# Mutating a minibinder against a bacterial DUF3168 protein

The target is a bacterial DUF3168 domain-containing protein.

Target sequence: MSTTGVQAGINGAAVIRAAEAMMRTLGGAQITLLFPLNQMPSDASAQLGLVDPGVEQVVLEHVVVRNLATANHGPRRRMEFLVAATEIGAELSSRNMASAESFFEQTLGIVYDGETLHVEGMTTEYFAGTAYLYRITAVE

Starting minibinder sequence: SFFDEIDEILPDVEDEELKEIMKEIFEEELADEFYNLDDEEGKEELIKLAKRLVKLFVEAYKNR

Here is the predicted structure of the unmutated complex.
Amino acid sequence: MSTTGVQAGINGAAVIRAAEAMMRTLGGAQITLLFPLNQMPSDASAQLGLVDPGVEQVVLEHVVVRNLATANHGPRRRMEFLVAATEIGAELSSRNMASAESFFEQTLGIVYDGETLHVEGMTTEYFAGTAYLYRITAVE
Amino acid sequence: SFFDEIDEILPDVEDEELKEIMKEIFEEELADEFYNLDDEEGKEELIKLAKRLVKLFVEAYKNR
Repeated sequence: MSTTGVQAGINGAAVIRAAEAMMRTLGGAQITLLFPLNQMPSDASAQLGLVDPGVEQVVLEHVVVRNLATANHGPRRRMEFLVAATEIGAELSSRNMASAESFFEQTLGIVYDGETLHVEGMTTEYFAGTAYLYRITAVE
Repeated sequence: SFFDEIDEILPDVEDEELKEIMKEIFEEELADEFYNLDDEEGKEELIKLAKRLVKLFVEAYKNR
């Protein structure tokens, strides 16, 4: 199994634009990701961890949401969120994070429709070596 | 042609509005890349991308 799967003559920008267009046109949901605060306060007491670390809220728009099959999950809902890679890329850059995997591993929860869900996993959709979409599974 | 390939993908999409939206997006964003590729394997890969996107979004819309 090769991690370098593709000899690309294909323009990755077109792939990203197609996925973005799908999300912008078809994704009507908004979700809020909860993160630990990612900046150092200027206050020395906050830098020493004497202040509750709290959470930062990151709002993602143009999200596509689907309910996942729950026949074996009892009353807890399981959901999948599709998010454009460009939207996550901006967050990675602003947070100095190396990967979308790291970003979602640090996500404390996803708020959607009045409920906070726990991230269960994430899948990156690749085409020709270009990540164009993330699929995030979450459970109530 | 690209349009013929897209027309082969979309018949299974029952929601006509969704079908038209996806068709327009594929034509707007992928048609030029399809025609600019000299490589038949690359063209086939672009069609696979379109198929994957259709599958993802149709499934999402069924279960939203």

All structures are computed, and each mutation's effect is inferred from the modelled interface rather than measured.

## 1. What does p.Leu46Arg/p.Arg64Leu do to the binder?

The pair is predicted to be strongly deleterious, so the starting design remains the baseline, the best design so far. In binder helix 3, Leu46 rests against target Phe127, whereas Arg46 only grazes target Ile10. Leu64, at the binder's tip, reaches target Leu26, but the binder shifts and its helix 2 loses contacts with target Met22 and Leu26. A charge may be a poor substitute for leucine beside Phe127, though either mutation could be responsible.

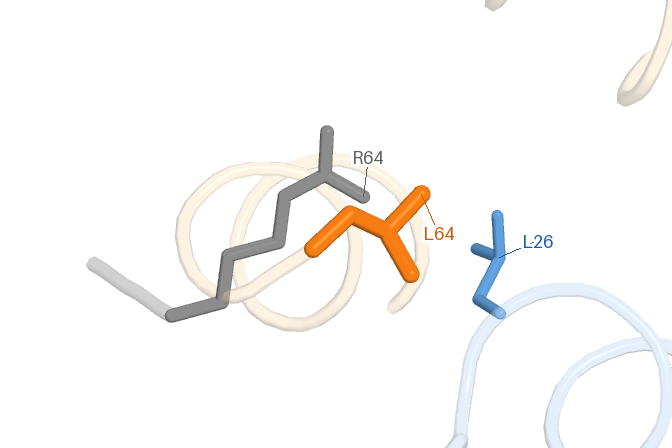
Binder p.Arg64Leu near target Leu26, with the old binder laid onto the new pose, the old side chain gray, the new one orange and the target residue blue. In every panel, a dashed line is a polar contact in that particular model; some don't hold up in repeat predictions, and the text doesn't count them.

## 2. How does p.Glu29Gln/p.Gly42Gln/p.Asn63Val fare?

This round is predicted to be neutral and is not carried forward. In binder helix 2, Gln29 replaces a salt bridge to target Arg17 with a hydrogen bond. In helix 3, Gln42 gains a hydrogen bond to the backbone of target Val6, while Val63 leans on target Arg66 and gives up the hydrogen bonds to target Asn67. The gains and losses may cancel, or each may matter little.

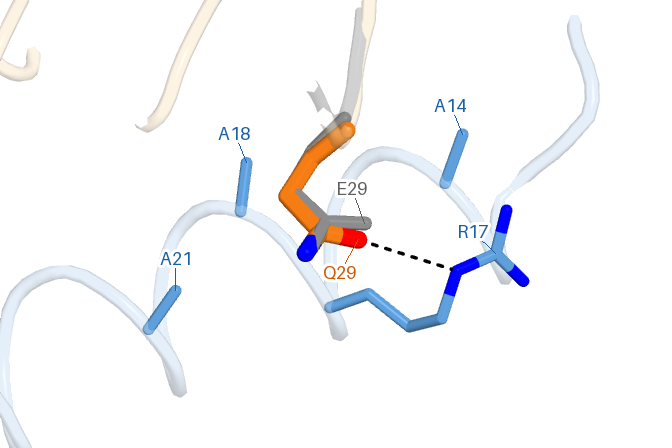
Binder p.Glu29Gln with target Ala14, Arg17, Ala18 and Ala21.

## 3. What follows from p.Ile21Leu/p.Met22Leu/p.Glu29His?

These helix 2 mutations are predicted to be deleterious, and the baseline stands. Binder Leu21 keeps target Thr25 but loses Leu26, and binder Leu22 still meets target Met22. His29 lies against target Arg17 without the salt bridge, or the hydrogen bond that glutamine offered. Farther away, binder Asn63 loses its bonds to target Asn67, so the cost may be spread across the interface.

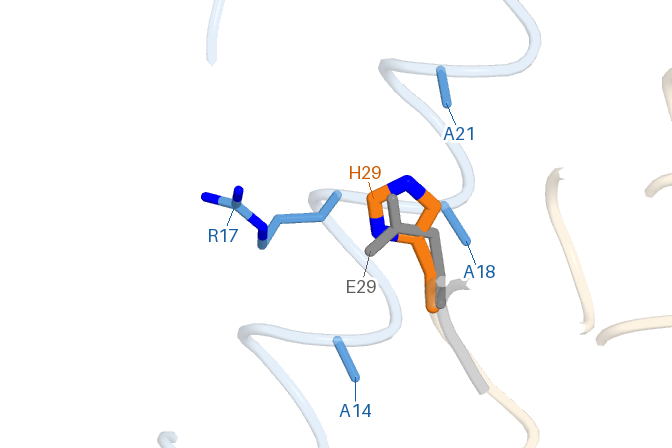
Binder p.Glu29His beside target Ala14, Arg17, Ala18 and Ala21.

## 4. What is the effect of p.Leu37Phe/p.Leu46Gly/p.Asn63Ser?

The effect is predicted to be deleterious, and nothing is kept. Phe37, in a binder loop, settles against target Gly9 and Ile10, but Gly46 has no side chain to cover target Phe127, and Ser63 loses the bonds to target Asn67. The binder shifts and sheds the same helix 2 contacts as in round 1. Both rounds remove Leu46, which suggests that it helps hold the binder in position.

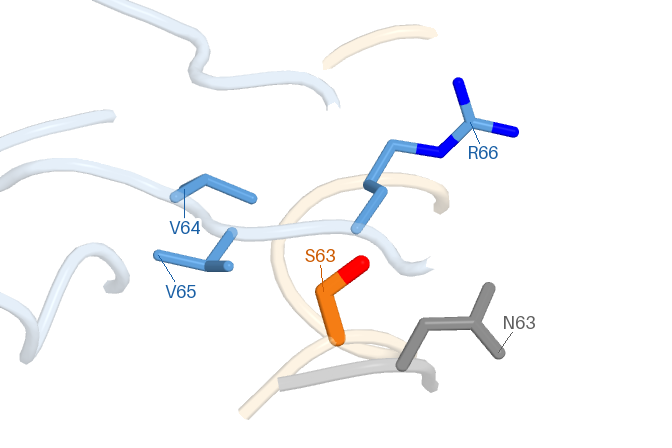
Binder p.Asn63Ser near target Val64, Val65 and Arg66, with the old binder laid onto the new pose.

## 5. How does the design respond to p.Ile25Met/p.Phe57Val?

A strongly deleterious effect is predicted, leaving the baseline unchanged. In binder helix 2, Met25 contacts target Ala21 and Met22, as isoleucine does. In helix 3, Phe57 spans target Met22, Met23, Leu26 and Val64, while the shorter Val57 no longer reaches Met23 or Val64. Underfilling this hydrophobic patch is a likely cause, although Met25 may contribute.

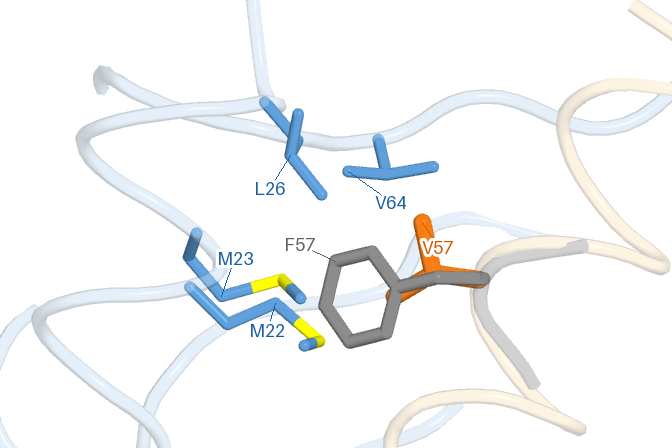
Binder p.Phe57Val among target Met22, Met23, Leu26 and Val64.

## 6. What happens with p.Glu33Leu/p.Phe57Arg?

The pair is predicted to be deleterious and is set aside. Leu33, in binder helix 2, only brushes target Ala14, where glutamate sits closely. Arg57 hydrogen-bonds to the target backbone at Met22 and Thr25 but, like valine, loses target Met23 and Val64. Binder Asn63 also lets go of target Asn67. The new polar bonds apparently do not make up for these losses.

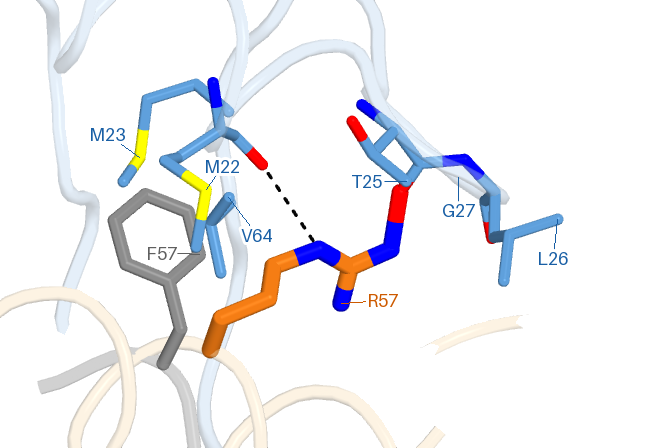
Binder p.Phe57Arg with target Met22, Met23, Thr25, Leu26 and Val64.

## 7. What comes of p.Leu37Tyr/p.Leu49Val?

Together they are predicted to be beneficial, and both enter the baseline. Tyr37, in the binder loop, rests on target Ile10, which leucine hardly reaches. In helix 3, Val49 keeps leucine's contacts with target Val15, Phe127 and Tyr132, and binder Leu30 now meets Val15 too. The smaller side chain may let its neighbours settle closer, but the gain cannot be assigned to either mutation alone.

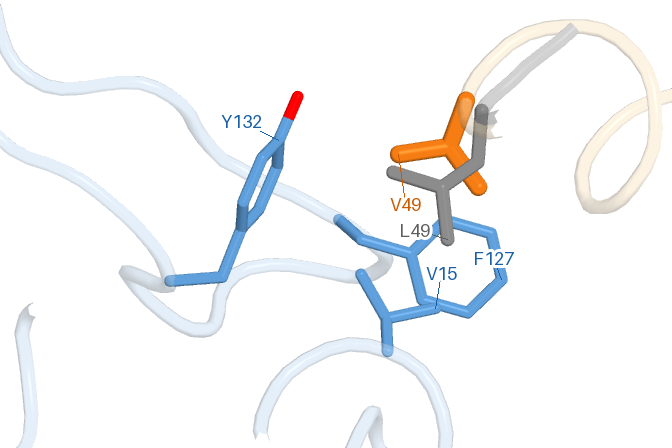
Binder p.Leu49Val among target Val15, Phe127 and Tyr132.

## 8. How does p.Glu59Gly/p.Ala60Gly/p.Arg64Pro compare with the baseline?

It is predicted to be deleterious and is dropped. Near the end of binder helix 3, Gly59 loses a salt bridge to target Arg66, and Gly60, like alanine, makes only glancing contact. Pro64 preserves a backbone hydrogen bond to target Asn67, but binder Tyr61 loses its bond to the backbone of target Leu26. Glycine favors flexibility over helix formation, so adjacent glycines may loosen this end.

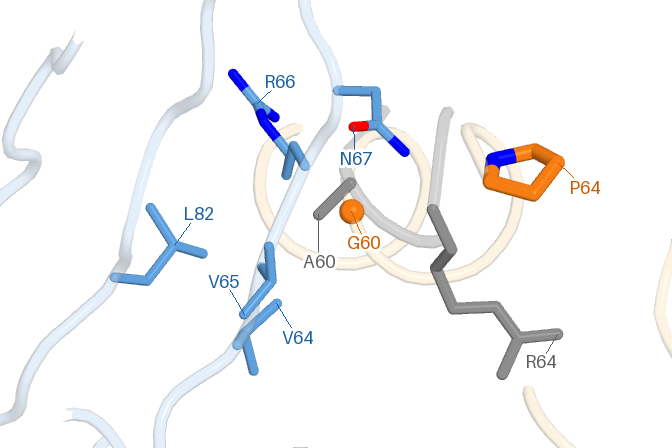
Binder p.Ala60Gly/p.Arg64Pro near target Val64, Val65, Arg66, Asn67 and Leu82.

## 9. What does p.Ile21Thr/p.Arg52Ala/p.Tyr61Gln change?

The combination is predicted to be strongly deleterious, so the baseline holds. Binder Thr21 retains contact with target Thr25 and Leu26. In helix 3, Ala52 forfeits the salt bridge to target Glu125, and Gln61 loses both the packing and the hydrogen bond that tyrosine makes with target Leu26. These helix 3 losses seem the likeliest explanation, even though removing Arg52 also takes a positive charge away from target Arg135.

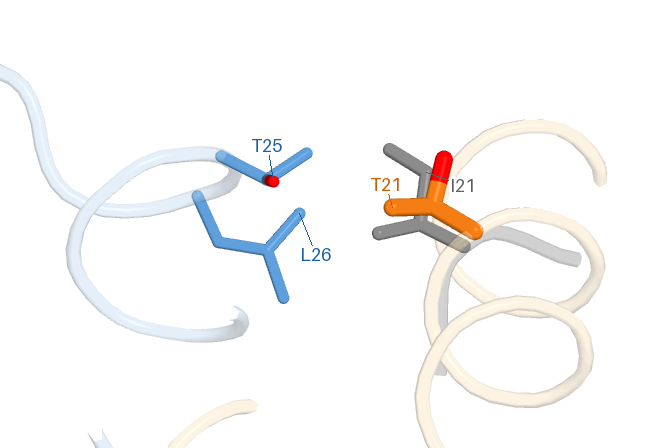
Binder p.Ile21Thr beside target Thr25 and Leu26.

## 10. Where does p.Leu56Ile/p.Asn63His leave the design?

The prediction is neutral, and neither mutation is retained. In binder helix 3, Ile56 stays against target Glu125 and trades target Arg135 for Leu82 and Leu133. His63 loses packing against target Arg66 but keeps the hydrogen bonds to target Asn67. Those bonds use the binder's backbone, which may explain why a different side chain can preserve them.

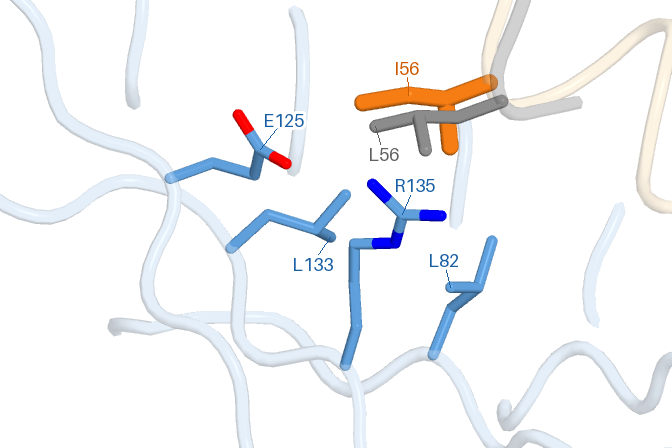
Binder p.Leu56Ile with target Leu82, Glu125, Leu133 and Arg135.

## 11. What results from p.Leu53Arg/p.Phe57Trp?

This helix 3 pair is predicted to be strongly deleterious and is discarded. In the baseline, binder Leu53 lies against target Met22 and Tyr132, and Phe57 fills the neighbouring hydrophobic patch. The mutant cannot be placed reliably on the target, so its contacts are unknown. Burying a charge beside an enlarged ring could plausibly disrupt the centre of the interface.

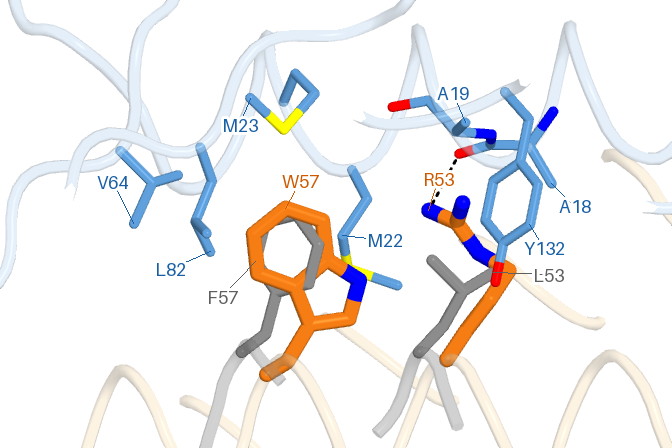
Binder p.Leu53Arg/p.Phe57Trp with target residues including Met22, Met23, Val64 and Tyr132.

## 12. How does p.Ile21Asn/p.Glu29Gln/p.Val49Met turn out?

A deleterious effect is predicted, and the baseline stays. Binder Asn21 loses target Leu26, while Gln29 again hydrogen-bonds to target Arg17. Met49 keeps valine's partners, but binder Leu30 parts from target Val15. Since Gln29 also appears in a neutral round, suspicion falls more on the polar residue at 21 or the longer one at 49.

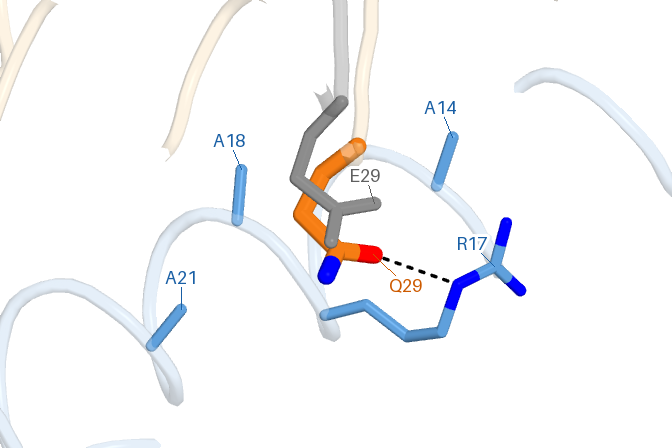
Binder p.Glu29Gln near target Ala14, Arg17, Ala18 and Ala21.

## 13. What does p.Ile25Val/p.Glu59Gln do?

These mutations are predicted to be neutral and are not adopted. Binder Val25, branched like isoleucine, covers the same target residues: Ala18, Ala21 and Met22. Gln59 exchanges the salt bridge to target Arg66 for a hydrogen bond and packing. A negative charge at binder position 59 therefore seems dispensable.

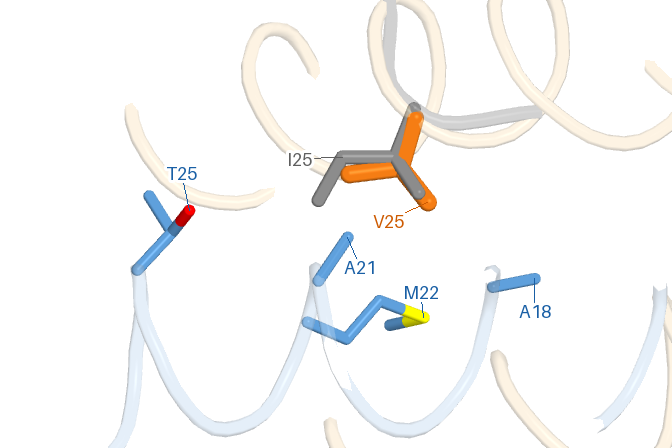
Binder p.Ile25Val with target Ala18, Ala21, Met22 and Thr25.

## 14. What is the outcome of p.Met22Ser/p.Leu46Phe?

The round is predicted to be strongly deleterious, and both are left behind. Binder Met22 nestles against the target's own Met22, which the small, polar serine scarcely reaches. Phe46 still meets target Phe127, while binder Asn63 loses a hydrogen bond to target Asn67. Lost hydrophobic cover or an awkward fit of the larger ring may be responsible, but the contacts do not fully explain so large a drop.

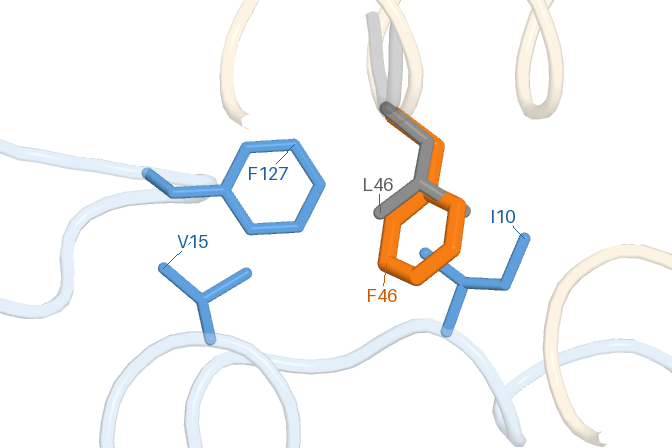
Binder p.Leu46Phe beside target Ile10, Val15 and Phe127.

## 15. How does p.Phe3Glu/p.Glu27Met/p.Glu59Lys fare?

The set is predicted to be beneficial, and all three join the baseline. Binder positions 3, in helix 1, and 27, in helix 2, have no consistent target contact before or after. Lys59 gives up the salt bridge and lies against target Arg66, bringing two positive charges close. The contacts do not explain the gain, which might instead arise within the binder's own fold.

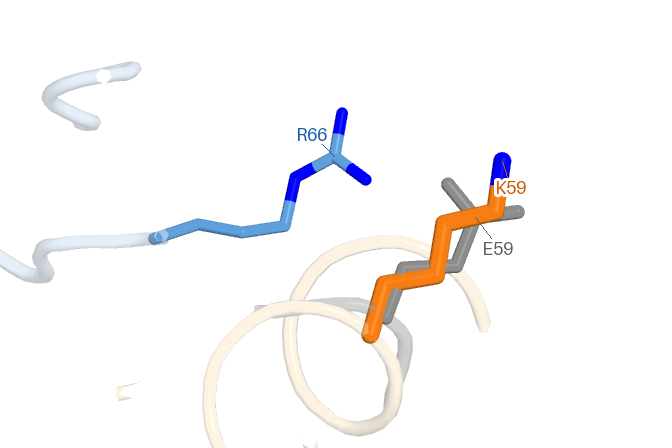
Binder p.Glu59Lys beside target Arg66.

## 16. What happens with p.Leu18Tyr/p.Ile25Leu/p.Phe57Tyr?

The mutations are predicted to be deleterious, and none is kept. In binder helix 2, Tyr18 maintains contact with target Leu26, but Leu25 loses target Ala18. Tyr57 loses target Met23, and binder Met22 and Phe26 both come away from target Met22. This hydrophobic region may be sensitive even to altered branching or an added hydroxyl, though the individual effects cannot be separated.

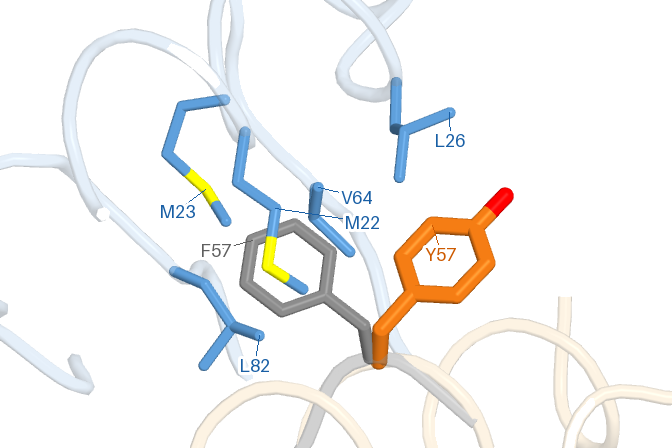
Binder p.Phe57Tyr among target Met22, Met23, Leu26, Val64 and Leu82.

## 17. What follows from p.Ile21His/p.Glu29Trp/p.Glu33Leu?

The predicted effect is strongly deleterious, and the baseline is unchanged. Along binder helix 2, Ile21 normally meets target Thr25 and Leu26, Glu29 pairs with target Arg17, and Glu33 rests on target Ala14. No trustworthy arrangement of the mutant complex emerges. Adding bulky rings while removing the salt bridge may spoil the fit between the binder and target helices.

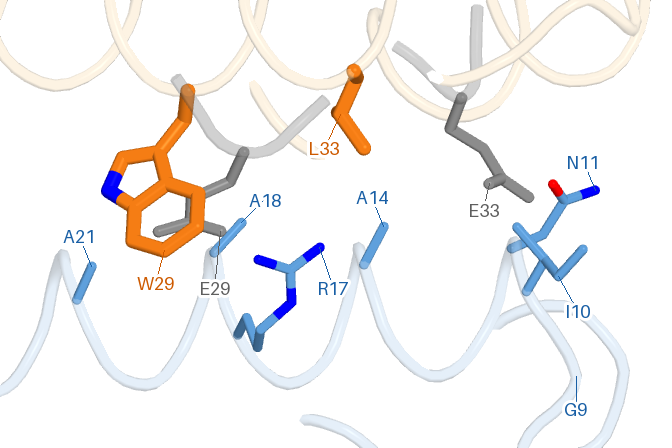
Binder p.Glu29Trp/p.Glu33Leu with target residues including Asn11, Ala14, Arg17 and Ala18.

## 18. How does the design respond to p.Val49Arg/p.Ala50Val?

This helix 3 pair is predicted to be deleterious and is not carried forward. Binder Arg49 keeps target Phe127 and Tyr132 and hydrogen-bonds to the backbone of target Tyr126, but loses target Val15. Val50, like alanine, stays off the interface. A long, charged side chain probably suits the hydrophobic site at 49 less well than valine does, although Val50 could also disturb the fold.

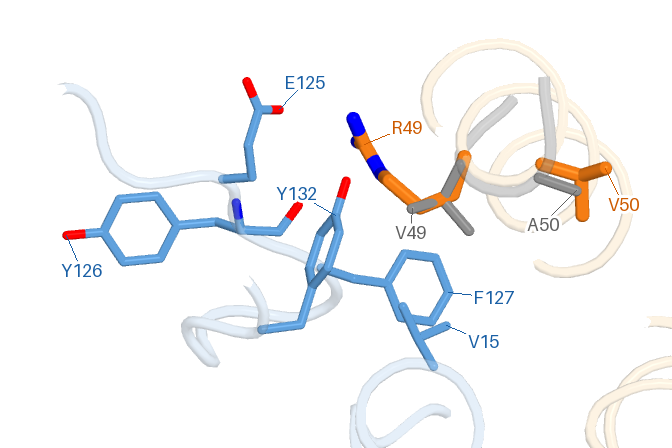
Binder p.Val49Arg/p.Ala50Val near target Val15, Glu125, Tyr126, Phe127 and Tyr132.

## Which design comes out best?

The design from round 15 is predicted to be far better than the start, with a confidently modelled interface. It carries p.Phe3Glu/p.Glu27Met/p.Leu37Tyr/p.Leu49Val/p.Glu59Lys.

Final sequence: SFEDEIDEILPDVEDEELKEIMKEIFMEELADEFYNYDDEEGKEELIKVAKRLVKLFVKAYKNR

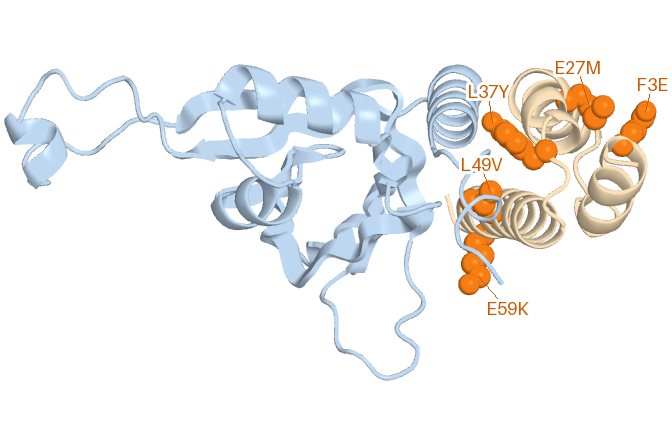
The whole final complex, with the target pale blue, the binder pale orange and the side chains that differ from the start as orange spheres.

## What does this target want from a binder?

The predictions favor a closely fitted hydrophobic face on binder helices 2 and 3. Because every round combines mutations, preferences at single positions are inferences.

At the centre, they favor binder Phe57 against target Met22, Met23, Leu26 and Val64, supported by nonpolar binder Leu18, Ile21, Met22 and Leu53, with isoleucine or valine at 25. Around target Val15, Phe127 and Tyr132, they favor leucine at 46 and a compact aliphatic residue at 49, where valine does well together with Tyr37.

At the rim, the favored designs have glutamate or glutamine at 29 for target Arg17, Arg52 for target Glu125, and Tyr61 for the backbone of target Leu26. Binder positions 59 and 63 accept several side chains, and 59 need not complement the charge of target Arg66.

The predictions argue against arginine at binder positions 46, 49, 53 or 57, against shrinking or enlarging Leu46 and Phe57, and against adjacent glycines near the end of helix 3. They give little support to trading central hydrophobic packing for a new hydrogen bond.